Side-chain replacements in a minibinder against an HTH iclR-type domain-containing protein

The target is an HTH iclR-type domain-containing protein from Lachnospiraceae, represented by this sequence: MELNRTDYIILKLLKKKKCTSFFEGMTLQEIMDVTQTTRPTTYRKMMNMKEMGYVEKGCKSIQADTFYLLDKGINFIERKGEVEHD

The starting design is a 66-residue minibinder: NKEQEEIIREVMKVVDEMAELGIISEKTKEQIFSFLKENADASSDEFENALKIISEFLKKVLKRAQ

Here is the predicted structure of the unmutated complex.
């Protein structure tokens, strides 16, 4: 659990937008529009979460990288949601 | 290129139909179209790889629909 609040917000956003496959990801800019973080910071967070197995790169959108949730990321958000509902 | 254009047309027809049926979103359809067109302008090896990636995605999505 080395993810901070902004990382969690990103994962929740990806789940809400159903970004769960190669063609169904979000660009850094789309993520930044919600998180209000700088591009270098956001990119580092996405690469950290990719290394941890929560997300993966999808297809590029107009030369921009996209990111989508892997099963581990989906499960992480679902477990957090169960706690918050309690 | 002529063969590629025909393959692109067939793939786009299938993807468009899946979007109309609600199996994929319009955004996803546009992503596939863009990906296919970008790889059609590259090398034939990249085009064939792009087709494999699209095929794997379509199989996954159809399994989810069952």
């Amino acid at each position: 659990m080395e993810l901070n609040r902004t990382d969690y917000i990103i994962l929740k956003l990806l789940k809400k937008k159903k970004c769960t496959s190669f063609f169904e990801g979000m660009t850094l800019q789309e993520i930044m529009d919600v998180t209000q973080t700088t591009r270098p910071t956001t990119y580092r967070k996405m690469m950290n979460m990719k290394e941890m197995g929560y997300v993966e790169k999808g297809c590029k959108s107009i030369q921009a990288d996209t990111f989508y949730l892997l099963d581990k990321g989906i499960n992480f958000i679902e477990r957090k949601g169960e706690v918050e509902h309690d | 290129n002529k063969e590629q254009e025909e393959i692109i047309r067939e793939v786009m027809k299938v993807v468009d139909e899946m979007a109309e049926l609600g199996i994929i979103s319009e955004k996803t359809k546009e992503q596939i179209f863009s990906f296919l067109k970008e790889n059609a302008d590259a090398s034939s090896d990249e085009f064939e790889n792009a087709l494999k990636i699209i095929s794997e995605f379509l199989k996954k999505v159809l399994k989810r629909a069952q």

All structures and binding outcomes described here are computed predictions, and none has been tested by experiment.

In round 1, if the replacement F57H is made, binding is likely to be poorer than for the starting design, which serves as the reference until a variant surpasses it. F57, in binder helix 3, rests against target S21, F23 and E24, whereas the histidine variant has no reliable placement. A smaller, more polar ring probably covers target F23 less well.

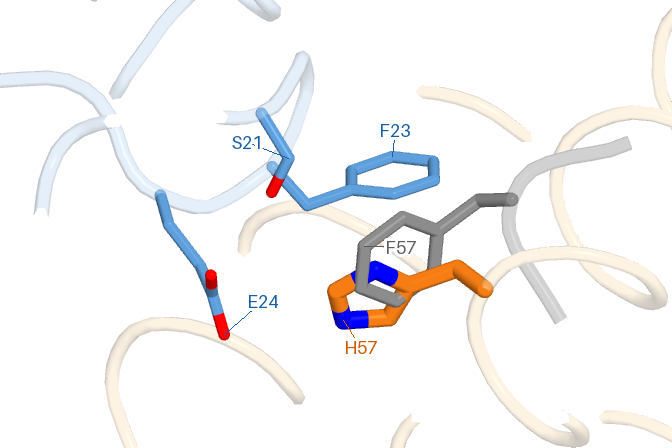
F57H beside target S21, F23 and E24, with the old side chain gray, the new one orange and target residues blue. Only one of the repeated predictions is pictured each time, with dashes for its possible hydrogen bonds; the text follows the consensus of the predictions, so the two can differ.

Round 2 combines I54S and F57I, and next to the reference this variant is predicted to bind worse. Both original helix 3 residues touch target F23, and without them no dependable complex emerges. Lost hydrophobic packing is a plausible cause, although the two replacements cannot be separated.

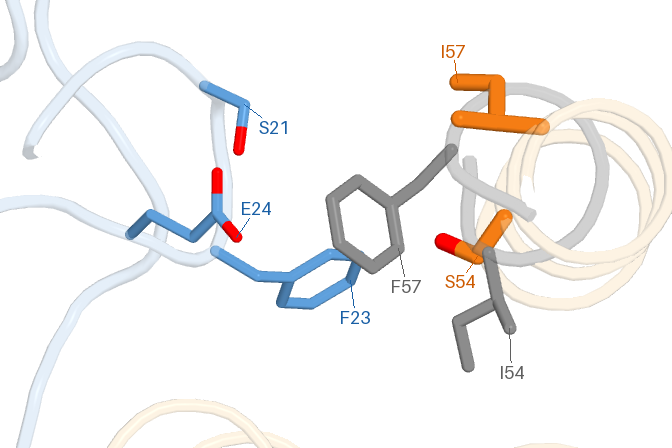
I54S and F57I laid onto the earlier pose, near target S21, F23 and E24.

Round 3 tests I54V, which I read as a non-event for predicted binding. Valine meets target F23 as isoleucine does, suggesting that the extra carbon is dispensable. The reference keeps I54.

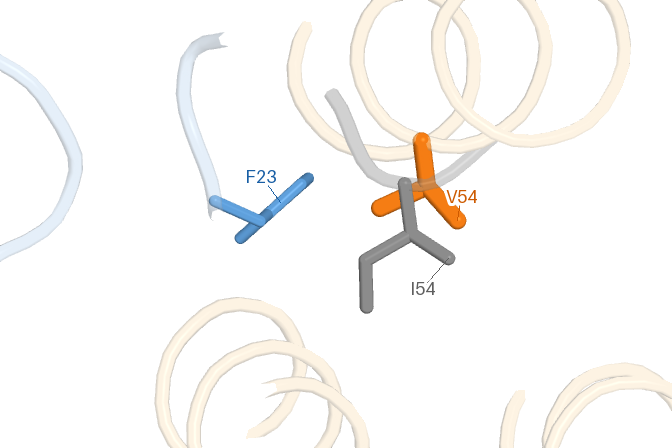
I54V beside target F23.

In round 4, R64F seems to hurt predicted binding. R64, in binder helix 3, forms a salt bridge with target E24, which an uncharged ring cannot reproduce. This loss may be why the variant finds no convincing position on the target.

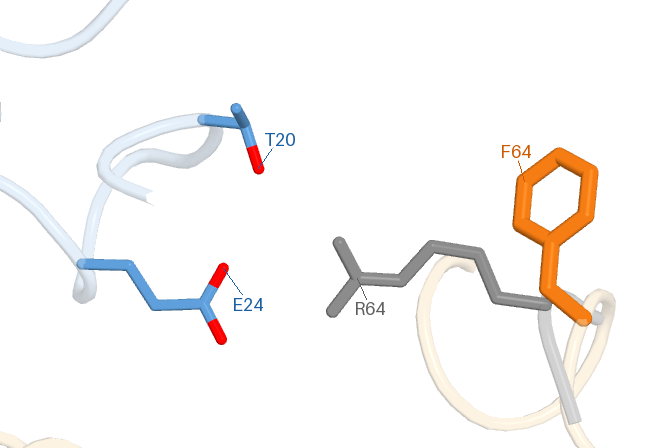
R64F laid onto the earlier pose, near target T20 and E24.

If K27R and E30R are made in binder helix 2, as in round 5, binding is expected to be better. R27 keeps the lysine's salt bridge to target E30 and adds a hydrogen bond to the backbone of target G25, while binder position 30 has no lasting contact before or after. Binder T28 and Q31 also gain hydrogen bonds to the target backbone, at F23 and C59 respectively. Arginine's extra hydrogen-bond donors may contribute, but neither replacement is tested alone. Both enter the new reference.

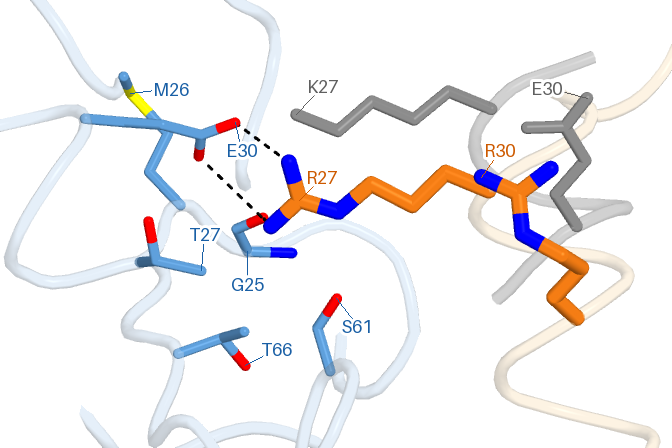
K27R and E30R with target G25, M26, T27, E30, S61 and T66.

Round 6 pairs F35G with F57Y, and against the new reference its computed binding is far worse. F35, in binder helix 2, lies against target F22, F23 and C59. Glycine removes that ring and may loosen the helix, while tyrosine adds a hydroxyl where F57 meets target S21, F23 and E24. The variant cannot be placed reliably, and either replacement could contribute.

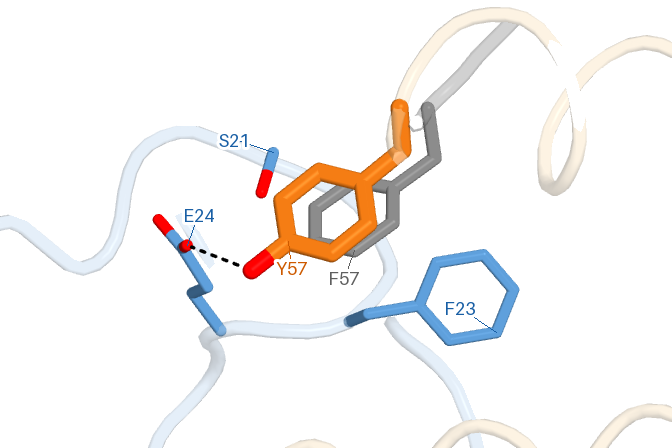
F57Y beside target S21, F23 and E24.

Round 7 introduces F35Y, which I take to be neutral for modelled binding. Tyrosine preserves the contacts with target F22, F23 and C59, so the site apparently accepts either ring. F35 stays in the reference.

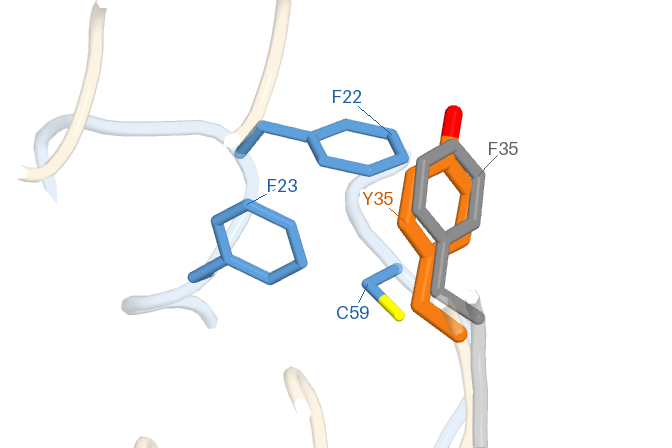
F35Y beside target F22, F23 and C59.

In round 8, D45K and I54V together seem to help predicted binding, and both are carried forward. Position 45, in binder helix 3, has no persistent target contact with either side chain, and V54 maintains the packing on target F23. The contacts do not explain the gain. The earlier neutrality of I54V hints at the charge reversal, but that comparison used a different reference.

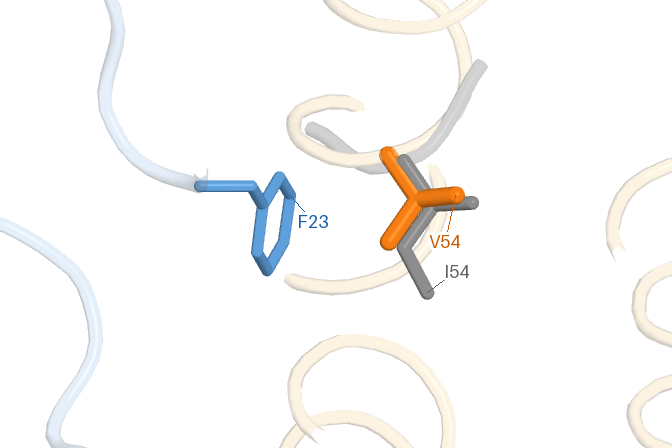
I54V next to target F23.

If Q31H and R64I are made, as in round 9, binding is predicted to be poorer. Q31, in binder helix 2, touches target C59 and S61 and hydrogen bonds to the C59 backbone; histidine instead touches target F23 and C59 and bonds to the F23 backbone. I64 gives up the salt bridge to target E24. Binder S34 gains a bond to the backbone of target I62, but binder T28 loses its bond to target F23, and binder F57 its contact with target E24. The losses apparently outweigh the gains.

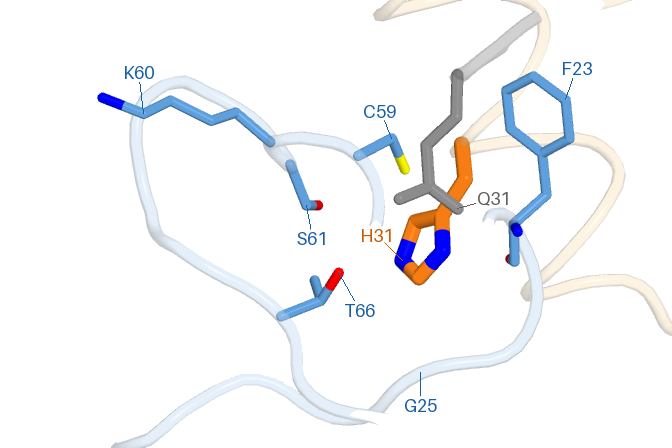
Q31H among target F23, G25, C59, K60, S61 and T66.

Round 10 combines R27E and Q31E, and relative to the reference the variant is expected to bind far worse. No credible pose remains to support the former hydrogen bonds to target G25 and C59. E27 would put a negative charge near target E30, previously a salt-bridge partner, so repulsion is plausible, though Q31E may share responsibility.

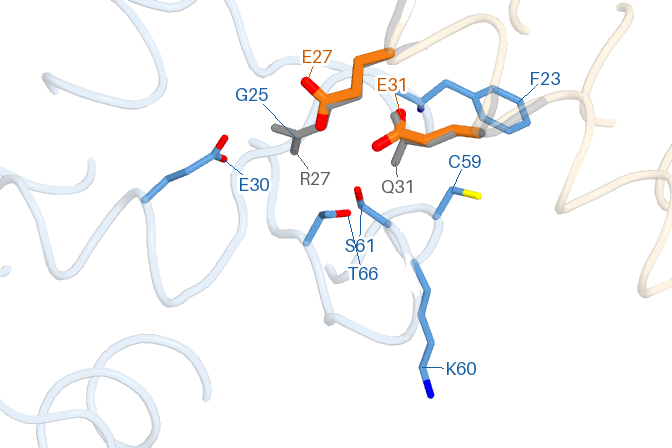
R27E and Q31E laid onto the earlier pose, near target F23, G25, E30, C59 and S61.

Round 11 joins Q31E with K60N, which I count as a loss for predicted binding. E31 still touches target C59 and S61, but hydrogen bonds to S61 instead of the C59 backbone, perhaps because glutamate lacks the amide donor. In binder helix 3, N60 loses the lysine's bond to the backbone of target T20. Binder F35 also parts from target C59.

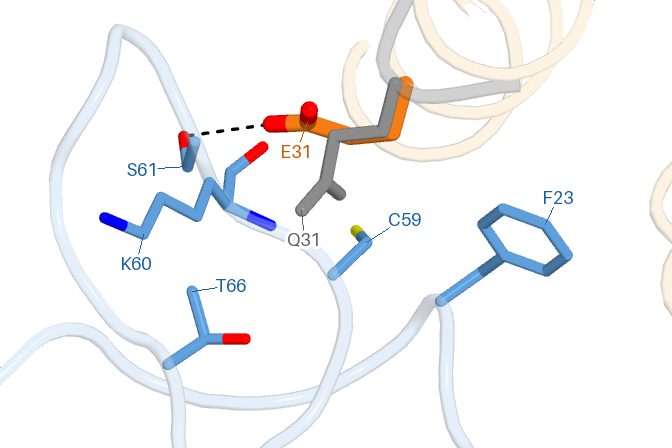
Q31E among target F23, C59, K60, S61 and T66.

In round 12, R64Q appears to weaken computed binding. The salt bridge to target E24 gives way to no stable contact, and binder T28 loses its bond to the target F23 backbone. Since polar glutamine and aromatic phenylalanine both fall short, arginine's charge and reach probably matter here.

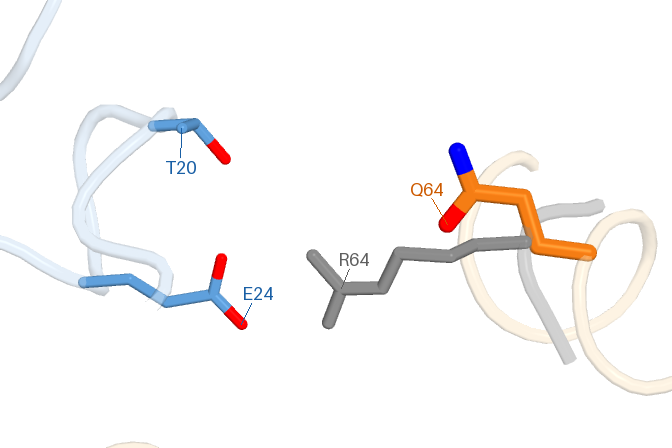
R64Q near target T20 and E24.

If F35V is made, as in round 13, binding is likely to be far poorer. The packing against target F22, F23 and C59 is replaced by no trustworthy pose. Given that tyrosine is tolerated, this position seems to need a large ring, with hydrophobicity alone insufficient.

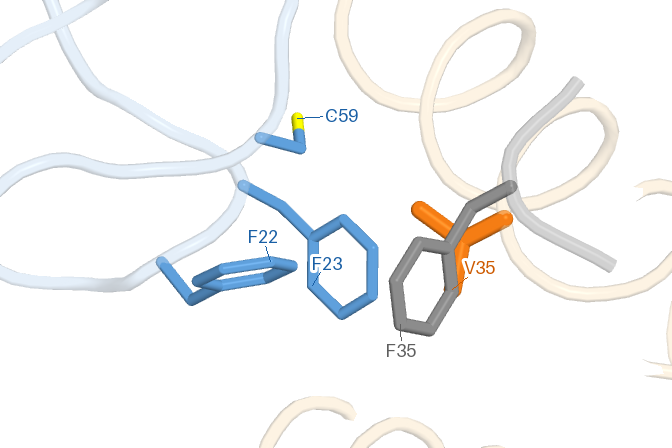
F35V beside target F22, F23 and C59.

Round 14 pairs V54G with K60T, and beside the reference its modelled binding is far worse. G54 only grazes target F23, which valine packs against, and T60 loses the bond to the target T20 backbone. Binder T28 and Q31 lose their bonds to the target backbone too, and Q31 leaves target S61. The disturbance thus seems to reach helix 2, though its source is not isolated.

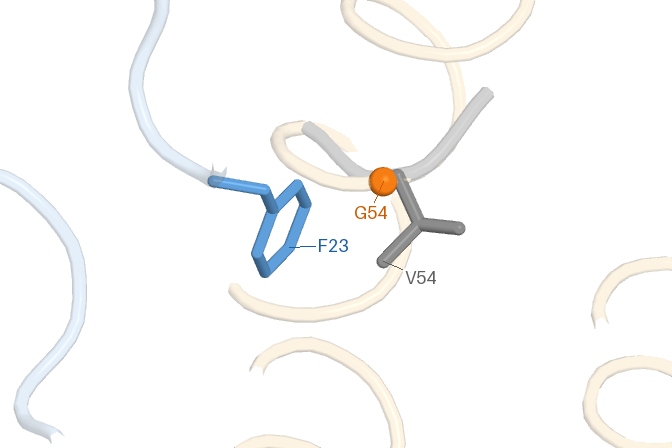
V54G beside target F23.

Round 15 makes Q31A and F35A, in my reading a large loss for predicted binding. The variant has no well-defined bound position. Methyl groups presumably cannot replace the amide that bonds to target C59 and the ring that covers target F22, F23 and C59.

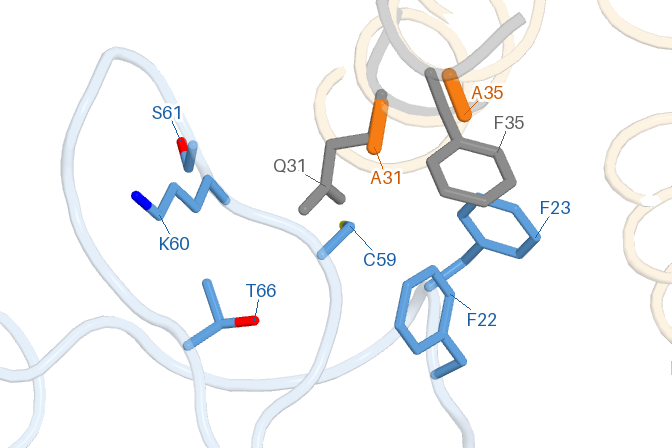
Q31A and F35A with target F22, F23, C59, K60, S61 and T66.

In round 16, Q31N seems to help predicted binding greatly, and it enters the reference. Asparagine still touches target C59 but exchanges the bond to that backbone for hydrogen bonds to target S61 and the backbone of target F23 and G25. Binder R27 now lies against target M26, and binder R30 gains a salt bridge to target E30 and a hydrogen bond to target S61. Binder T28 loses its bond to target F23, and binder I53 its contact with target F22. The shorter amide may let helix 2 settle more favorably on the target.

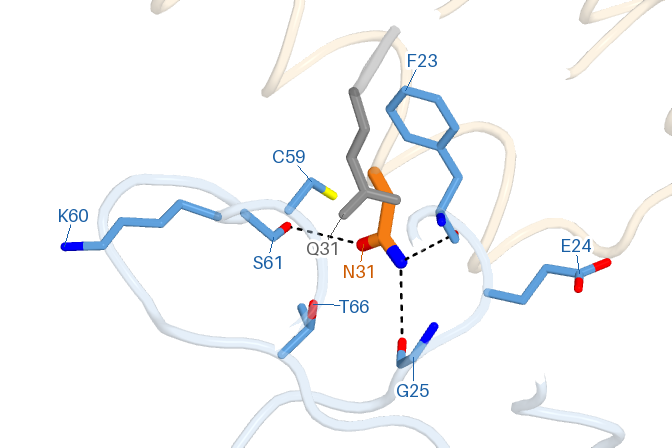
Q31N among target F23, E24, G25, C59, K60, S61 and T66.

The best design overall carries K27R, E30R, Q31N, D45K and I54V. Its interface is modelled with confidence, and it is predicted to bind far better than the start.

Its sequence is: NKEQEEIIREVMKVVDEMAELGIISERTKRNIFSFLKENADASSKEFENALKIVSEFLKKVLKRAQ

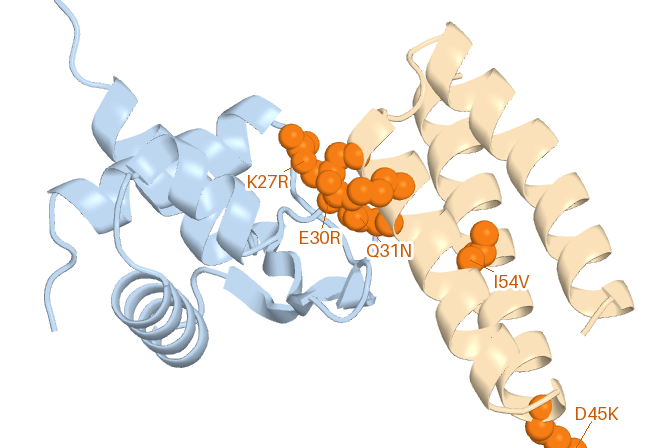
The final complex, with the target pale blue, the binder pale orange and side chains that differ from the start as orange spheres.

The predictions favor a binder that surrounds target F23 with hydrophobic side chains, here I32, F35, I53, V54 and F57. Binder position 35 suits phenylalanine or tyrosine, 54 suits valine or isoleucine, and 57 does best with phenylalanine among the residues tried. Around this core they favor asparagine at 31, bonding to the target's F23 to G25 loop and S61, with arginines at 27 and 30 facing target E30 and another at 64 facing target E24.

They disfavor a small side chain at binder position 35, histidine at 57 and loss of the positive charge at 64. On the weaker evidence of paired replacements, they also argue against glycine or serine at 54, glutamate at 27 or 31, and removal of the lysine at 60.